# Designing an antibody Fv against a TfoX C-terminal domain-containing protein

The target, a TfoX C-terminal domain-containing protein: MGELSTLPNIGKTVEQQLNQVGIETIEQLTDIGSRGAWSRIKSIDHSACINRLYALEGAIEGIRWHNLSEEVKEELKDFYNTFK

The starting Fv, with heavy (H:) and light (L:) chains each numbered sequentially: VH: EVQLVESGGGLVQPGGSLRLSCAASGFTFSNFNMNWVRQAPGKGLEWVGEITSKISGSTTHYAESVKGRFTISRDDSKNSLYLQMNSLKTEDTAVYYCARMPVPPPGPPGLYNPFDPWGQGTTVTVSS VL: DIVMTQTPLSLSVTPGQPASISCKSSQSFDNPYLLMFINWVLQKPGQSPQRLIYEVSNRASGVPDRFSGSGSGTDFTLKISRVEAEDVGVYYCMQSLKLYTFGQGTKLEIK

Modelled complex:
């Protein structure tokens, strides 16, 4: 149980993947942002889905990802689609 | 210190089978995606397939040229990667490398120091 | 599938002169976060491949500073400012966004 698992939306598996790609602290996650963190996870896990991107943004904002604004979700979806 | 050593290559007839092994040491094998890459004589590199880390579910993906004929597996307790090759064709003749690639470097954001060993390769010759 | 197309396929260079290798992708890497999926690999004669450049422009450990990478979108370039005898080999660009694809390779030789 590490520091990142104290954030909303981040469980054991996501924390382990974040650690694997060099993100171990809340400060590091916040600095790289949801897009950066998700991109690193995508590079080691082709199954990384858009909900995981939402989860990372929600974690940084301190809220459940379902509570992200529609504007934020739309921006993240546009980002996600550039990887297709 | 980080090492990958392939073995199991040889001469086989078309339609035959062969199993390659890759022994890993010097790193936490279960944390990494592992790949097979081949190089036909006088040709360039061709990706064959991957198996993801234990954390990512040990899922496999294959190049179209080998899908349905080749199977990748791993045994994390033995730090070993395997390639089972069935229904071999003459175009499968190549040096086969195992590799830890592409591998994102661990570390803080904005710092990358990738070390990605390739093995020495093992030769598979498919010939009548 | 993302196709990576290298030019030239063969390059013969006088020692001390610059070299440049182009790699074009069939799909655009439009945002900066996609650049982590573009890498260069070197295979020296008789050796296994080794990583040379990662994330378009970052040199792997032990790679001399005469090597540089650049690019965005569909166009990526590897440059050697002054070619040395030890630089001979085959250079491959590769993408890791959609599975993995190597370019055809560029064989660098000394004149």
């Amino acid at each position: 149980m590490g520091e990142l698992s104290t954030l909303p939306n981040i469980g054991k598996t996501v924390e382990q993947q974040l650690n694997q790609v060099g993100i171990e602290t809340i400060e590091q996650l916040t600095d790289i942002g949801s897009r950066g963190a998700w991109s690193r996870i995508k590079s080691i896990d082709h199954s990384a889905c858009i909900n995981r991107l939402y989860a990372l943004e929600g974690a940084i904002e301190g809220i459940r990802w379902h509570n992200l604004s529609e504007e934020v979700k739309e921006e993240l979806k546009d980002f996600y689609n550039t990887f297709k | 210190e980080v090492q990958l050593v392939e073995s199991g290559g040889g001469l086989v007839q078309p339609g035959g089978s062969l199993r390659l092994s890759c022994a890993a040491s010097g790193f936490t094998f279960s944390n990494f995606n592992m790949n097979w890459v081949r190089q036909a004589p006088g040709k360039g590199l061709e990706w064959v397939g991957e198996i993801t880390s234990k954390i990512s579910g040990s899922t496999t993906h294959y190049a179209e040229s080998v899908k349905g004929r080749f199977t990748i597996s791993r045994d994390d307790s033995k730090n070993s990667l395997y390639l089972q090759m069935n229904s071999l064709k003459t175009e499968d003749t190549a040096v086969y490398y195992c590799a830890r690639m592409p591998v994102p470097p661990p570390g803080p954001p904005g710092l990358y120091n990738p070390f990605d060993p390739w093995g020495q390769g093992t030769t598979v010759t498919v010939s009548s | 599938d993302i196709v990576m197309t290298q030019t030239p396929l063969s390059l013969s260079v006088t020692p001390g002169q610059p070299a440049s290798i182009s790699c074009k992708s069939s799909q655009s890497f439009d945002n900066p976060y996609l650049l982590m999926f573009i890498n260069w690999v070197l295979q020296k004669p008789g050796q296994s491949p080794q990583r040379l450049i990662y994330e378009v422009s970052n040199r792997a450990s032990g790679v001399p500073d005469r090597f540089s990478g650049s690019g965005s979108g569909t166009d990526f370039t590897l440059k050697i400012s002054r070619v040395e005898a030890e630089d001979v080999g085959v250079y491959y660009c590769m993408q890791s966004l959609k599975l993995y694809t190597f370019g055809q390779g560029t064989k660098l030789e000394i004149k």

All structures and binding outcomes here are computed predictions, so experiments might show something different.

## 1. H:107 and L:34

Does H:Gly107Arg + L:Leu34Asn bind more tightly than the starting design, our first reference? No, it is predicted to bind far less tightly. The backbone hydrogen bond from H:Gly107 to target Arg40 disappears, and L:Asn34 keeps leucine's contact with target Phe83 but not Thr82. Either loss could contribute.

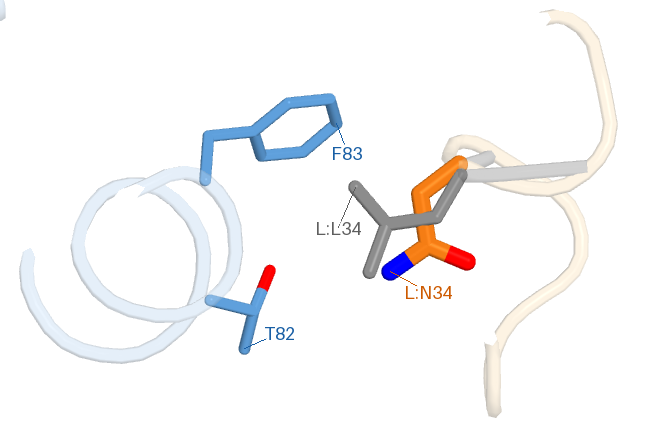
L:Leu34Asn beside target Thr82 and Phe83, with the old side chain gray, the new one orange and target residues blue. Here and below, any dashes link polar atoms that lie close in one sampled model; the discussion ignores those that don't recur across predictions.

## 2. H:55 and L:33

Would H:Ile55Arg + L:Tyr33Ile make the complex more or less stable? Far less stable, by prediction. In the reference, H:Ile55 rests against target Gln16 and Gln17, while L:Tyr33 spans target Arg35, Gly36, Ser39 and Phe79. The variant cannot be placed reliably, so lost packing is only a plausible explanation.

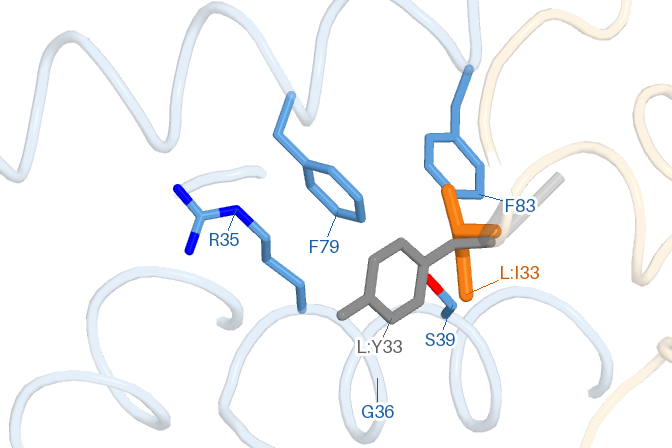
L:Tyr33Ile, overlaid on the reference pose, near target Arg35, Gly36, Ser39 and Phe79.

## 3. H:55, L:98 and L:99

What word describes the predicted effect of H:Ile55Tyr + L:Lys98Phe + L:Leu99Asn on binding? Decline, and a steep one. H:Tyr55 keeps target Gln16 but loses Gln17, and L:Asn99 gives up a faint contact with target His46. L:Phe98 reaches target Phe83 as well as Lys84, but that extra aromatic packing does not rescue the combination.

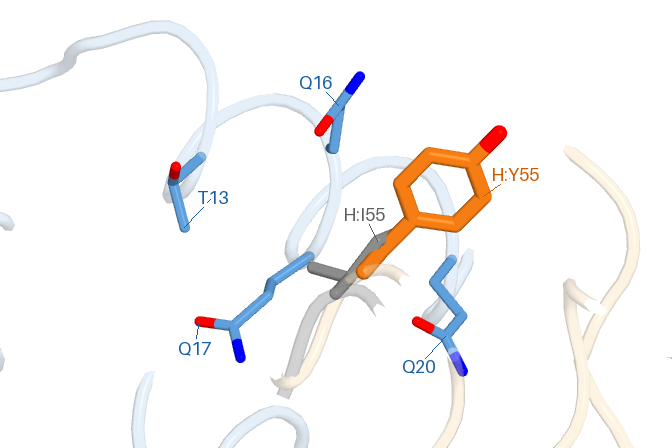
H:Ile55Tyr beside target Thr13, Gln16, Gln17 and Gln20.

## 4. H:55, H:101 and L:36

If we make H:Ile55Val + H:Met101Phe + L:Met36Leu, do we lose affinity? No, predicted affinity rises, and this becomes the reference. Both aliphatic replacements keep their old partners, with H:Val55 adding target Thr13 and L:Leu36 adding target Ser43. H:Phe101, like the methionine, makes no lasting contact, but H:Pro102 now meets target Ile44 and L:Phe37 meets target Lys42. The fit seems snugger, though no single mutation can take the credit.

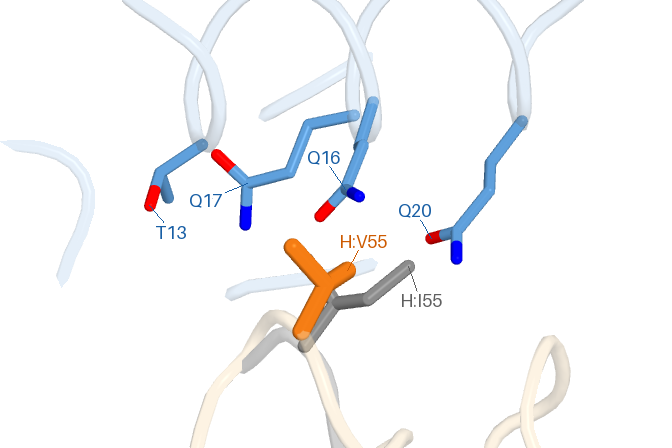
H:Ile55Val beside target Thr13, Gln16, Gln17 and Gln20.

## 5. H:31, L:30, L:36 and L:99

Is H:Asn31Gln + L:Asp30Ser + L:Leu36Met + L:Leu99Gly a gain, a loss or neutral for binding? Neutral in the model, so the reference stays. The restored L:Met36 lets go of target Ser43, and the other mutated positions had little or no contact to lose. Heavy-chain packing against target Thr13 and Ile44 also drops away, suggesting that those contacts are dispensable here.

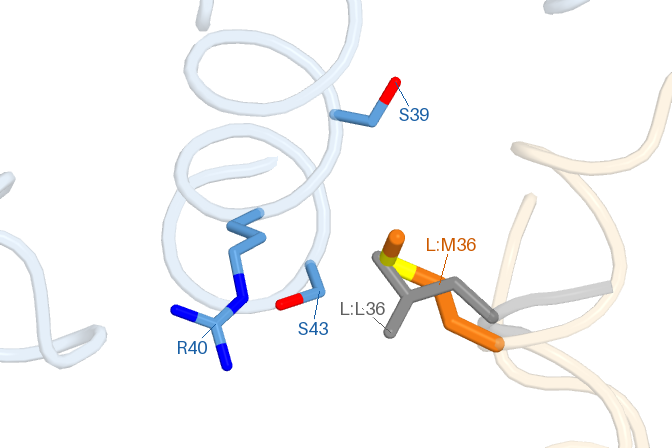
L:Leu36Met beside target Ser39, Arg40 and Ser43.

## 6. H:31, H:58, L:36 and L:100

Is H:Asn31Lys + H:Ser58Gly + L:Leu36Met + L:Tyr100Arg a stronger binder? No, it is predicted to be much weaker. It sheds the same packing as variant 5, and H:Lys31 even gains a backbone hydrogen bond to target Gln20, so contacts do not explain the fall. One possibility is that L:Arg100, grazing target Ser43 and His46, brings an unpaired charge to the interface.

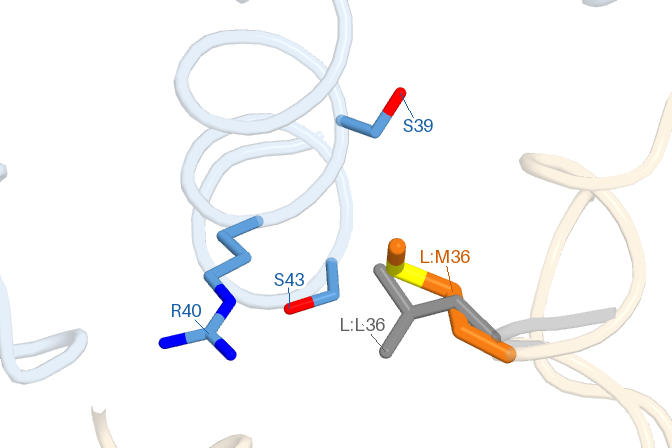
L:Leu36Met with target Ser39, Arg40 and Ser43.

## 7. H:103 and H:111

Does H:Val103Leu + H:Leu111Tyr hold the target more tightly than the reference does? No, less tightly in the model. H:Tyr111 lies against target Glu24, which leucine only brushed, while H:103 stays unengaged. Contacts appear elsewhere with target Gln20, Val21 and Gly22, but H:Pro102 leaves target Ile44, perhaps reflecting a less favorable CDR-H3 arrangement.

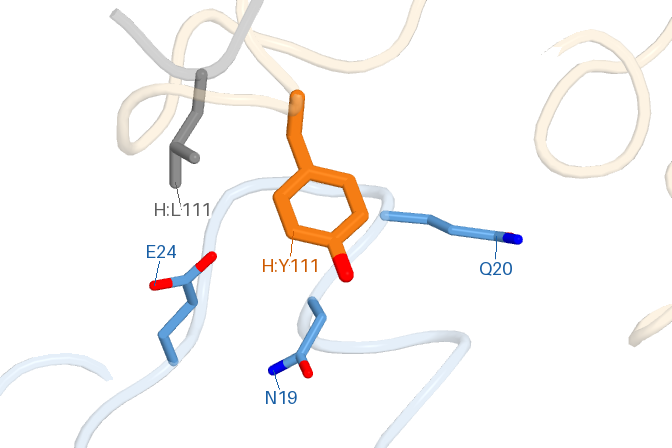
H:Leu111Tyr near target Asn19, Gln20 and Glu24.

## 8. H:108, H:111, H:114 and L:30

With H:Pro108Ala + H:Leu111Tyr + H:Pro114Tyr + L:Asp30Ser, is the complex more or less stable? More stable, by prediction, and it becomes the reference. H:Tyr111 now packs against target Val21 and Arg40 and hydrogen-bonds to Ser43, a site suited to a ring bearing a hydroxyl. The other new residues make no persistent contact. Since the same tyrosine sat elsewhere in variant 7, replacing the prolines may let the loop position it differently.

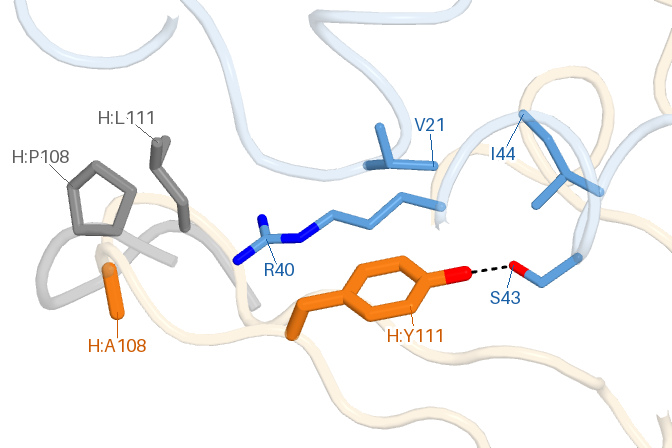
H:Leu111Tyr + H:Pro108Ala near target Val21, Arg40, Ser43 and Ile44, with the old binder overlaid on the new pose.

## 9. H:31, H:56 and H:103

What effect is H:Asn31Asp + H:Ser56Asn + H:Val103Leu predicted to have on binding? None to speak of, so the reference stays. H:Asn56 keeps serine's hydrogen bond to target Gln17, adds one to Gln20, and trades packing against Asp45 for Ile44. H:Asp31 and H:Leu103 also engage target Gln20. New polar contacts may merely repay the cost of displacing water.

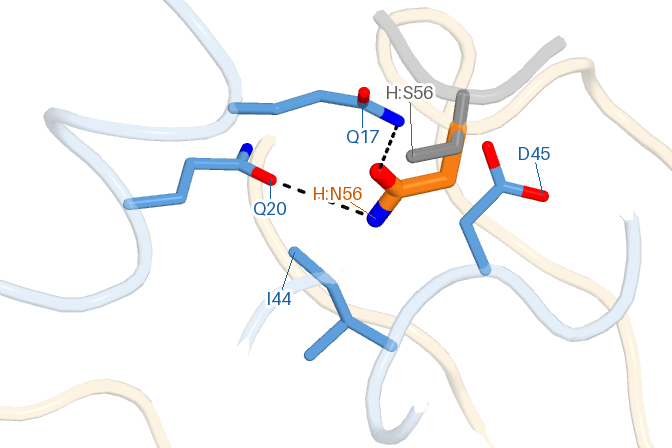
H:Ser56Asn among target Gln17, Gln20, Ile44 and Asp45.

## 10. H:113 and L:33

Does H:Asn113Leu + L:Tyr33Glu cost us affinity? Yes, predicted affinity falls sharply. H:Leu113 makes fuller contact with target Ser43, but L:Glu33 loses target Arg35 and Gly36, keeping only Phe79. Glutamate forms no salt bridge with that arginine, suggesting that the patch prefers a broad ring to an opposite charge.

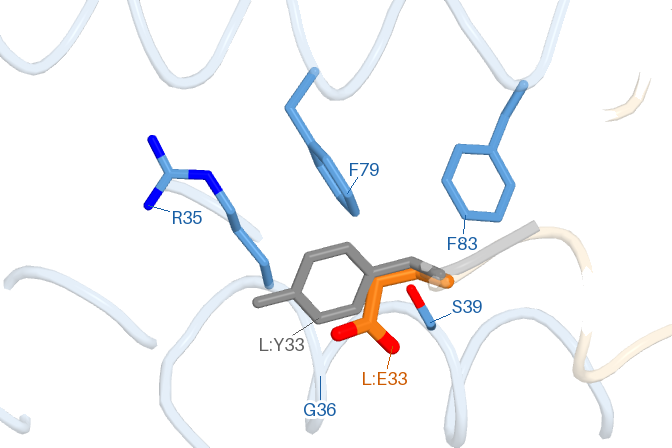
L:Tyr33Glu near target Arg35, Gly36, Ser39 and Phe79.

## 11. H:102 and L:100

Should we label H:Pro102Tyr + L:Tyr100Val a gain, a loss or neutral? A predicted gain in binding, making it the reference. Neither new residue steadily touches the target, although the proline had met target Ile44. Instead, H:Phe101 settles against target Ser43 and Ile44, while L:Tyr33 replaces L:Leu36 against target Ser39. The benefit is probably indirect, through the positioning of neighbors.

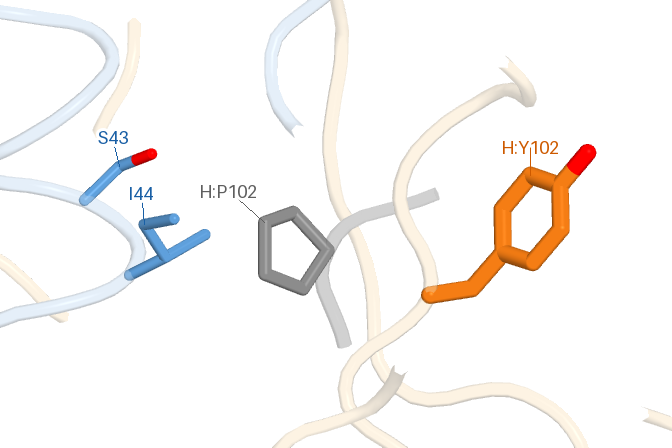
H:Pro102Tyr near target Ser43 and Ile44.

## 12. H:111, L:36 and L:100

Does H:Tyr111Pro + L:Leu36Met + L:Val100Tyr make a stronger binder? No, a weaker one by prediction. Lacking tyrosine's aromatic ring and hydroxyl, H:Pro111 loses target Val21 and the hydrogen bond to Ser43, and only skims Arg40. L:Met36 meets target Ser39, L:Tyr100 makes glancing contacts, and CDR-H3 finds other footholds, apparently without making up the difference.

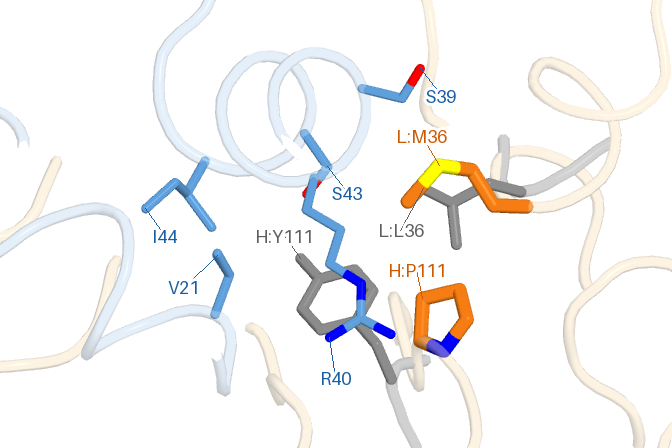
H:Tyr111Pro + L:Leu36Met near target Val21, Ser39, Arg40 and Ser43.

## 13. H:50, H:56 and L:37

Does H:Glu50Asn + H:Ser56Val + L:Phe37Val tighten binding? No, modelled binding is far looser. H:Val56 still touches target Gln17 but has no hydroxyl for the hydrogen bond. The smaller L:Val37 loses phenylalanine's packing against target Lys42, Ser43 and Phe83, and H:Asn50 drops a marginal contact with target His46. Several losses may share the blame.

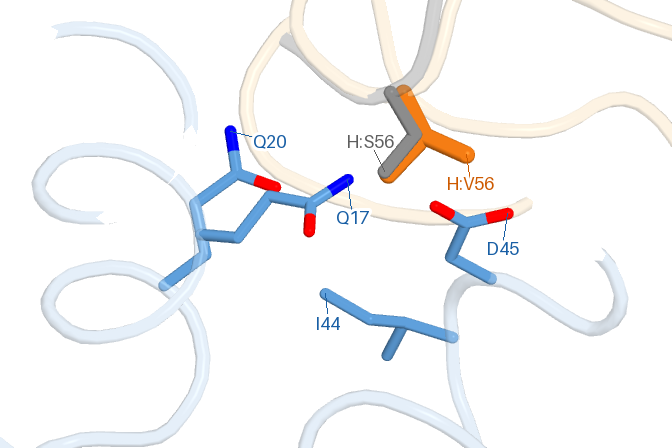
H:Ser56Val among target Gln17, Gln20, Ile44 and Asp45.

## 14. H:101, H:111 and L:30

Would H:Phe101Met + H:Tyr111Leu + L:Ser30Asp, all returns to starting residues, leave the complex more or less stable? Much less stable in the model. H:Met101 loses target Ile44 and scarcely reaches Ser43. H:Leu111 keeps target Arg40 but loses Val21 and the hydrogen bond to Ser43. This supports a role for the two aromatics, without separating them from each other or from L:30.

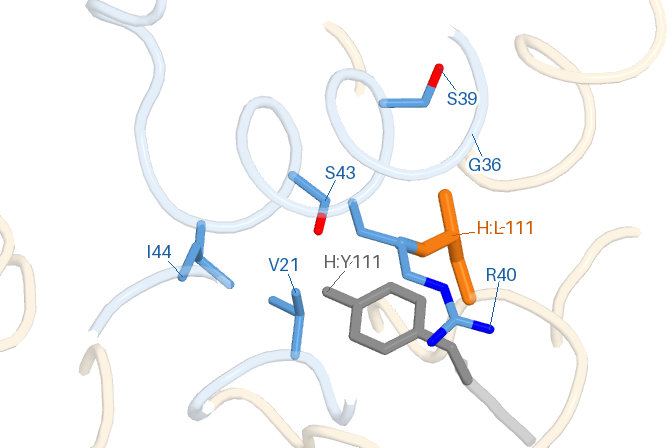
H:Tyr111Leu near target Val21, Arg40, Ser43 and Ile44.

## 15. H:56 and L:100

What verdict sums up the expected binding effect of H:Ser56Asn + L:Val100Tyr? Negligible, so the reference stays. H:Asn56 adds hydrogen bonds to target Gln20 and the Ile44 backbone, while L:Tyr100 reaches target His46, which valine did not. As in variant 9, additional contacts need not improve the prediction.

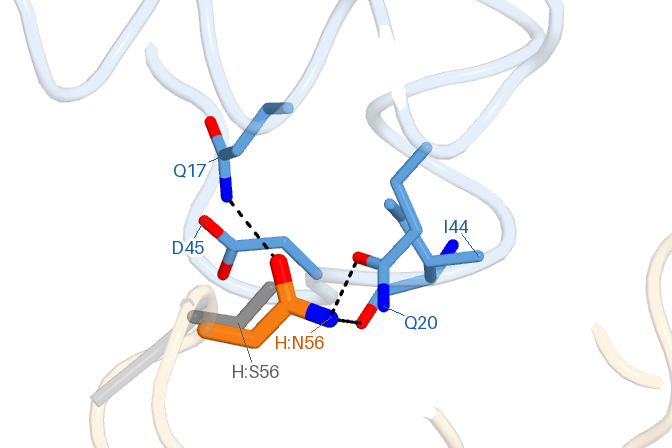
H:Ser56Asn with target Gln17, Gln20, Ile44 and Asp45.

## 16. H:31, H:33, L:31 and L:33

If we make H:Asn31Met + H:Asn33Trp + L:Asn31Leu + L:Tyr33Arg, do we lose affinity? Yes, predicted affinity drops greatly. In the reference, H:Asn33 hydrogen-bonds to the backbone of target Ile44, L:Asn31 bonds to target Thr82, and L:Tyr33 covers the patch around target Gly36. Replacing them together plausibly disrupts these anchors, but the variant's pose is too uncertain to tell.

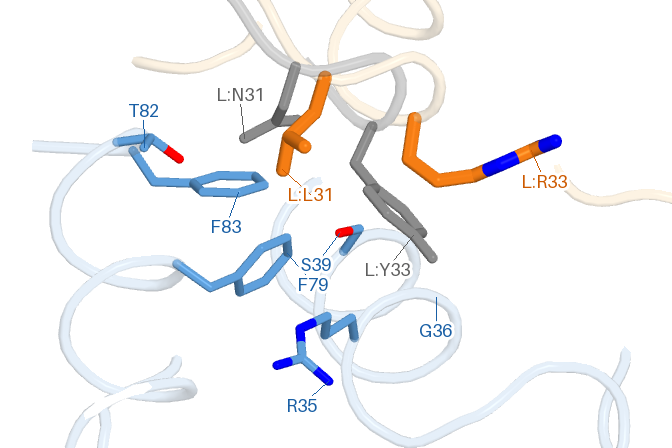
L:Tyr33Arg + L:Asn31Leu, overlaid on the reference pose, near target Arg35, Gly36, Phe79 and Thr82.

## What this target wants

The best design is variant 11, which also carries the mutations of variants 4 and 8 and is predicted to bind far better than the start.

Its sequence: VH: EVQLVESGGGLVQPGGSLRLSCAASGFTFSNFNMNWVRQAPGKGLEWVGEITSKVSGSTTHYAESVKGRFTISRDDSKNSLYLQMNSLKTEDTAVYYCARFYVPPPGAPGYYNYFDPWGQGTTVTVSS VL: DIVMTQTPLSLSVTPGQPASISCKSSQSFSNPYLLLFINWVLQKPGQSPQRLIYEVSNRASGVPDRFSGSGSGTDFTLKISRVEAEDVGVYYCMQSLKLVTFGQGTKLEIK

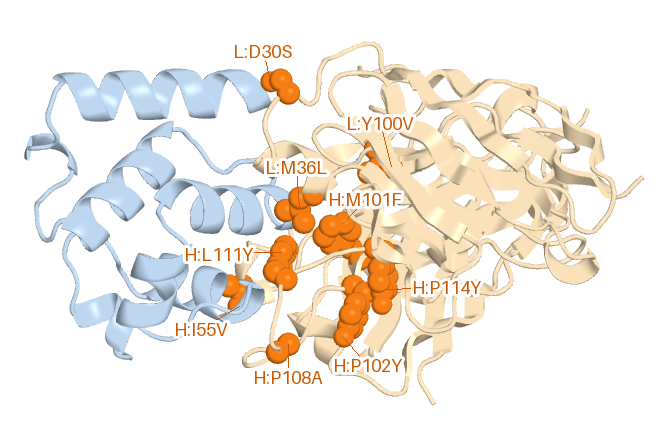
The final complex, with the target pale blue, the binder pale orange and side chains that differ from the start as orange spheres.

The predictions favor aromatic side chains along the target helix from Arg35 to Ile44. H:Phe101 covers target Ser43 and Ile44, while H:Tyr111 meets target Val21 and Arg40 and bonds to Ser43. L:Tyr33 and L:Phe37 link that helix to target Phe79 and Phe83, respectively, and the nonpolar L:Leu34 and L:Leu97 also rest against target Phe83.

Around this core, they favor a compact aliphatic residue at H:55 and small hydrogen-bonding residues at H:33, H:56 and L:31, with serine or asparagine tolerated at H:56.

They disfavor variants that replace those aromatics, put arginine or tyrosine at H:55, remove the polar anchors, or introduce arginine at H:107 or L:100. Because every variant combines mutations, each preference at a single position remains an inference.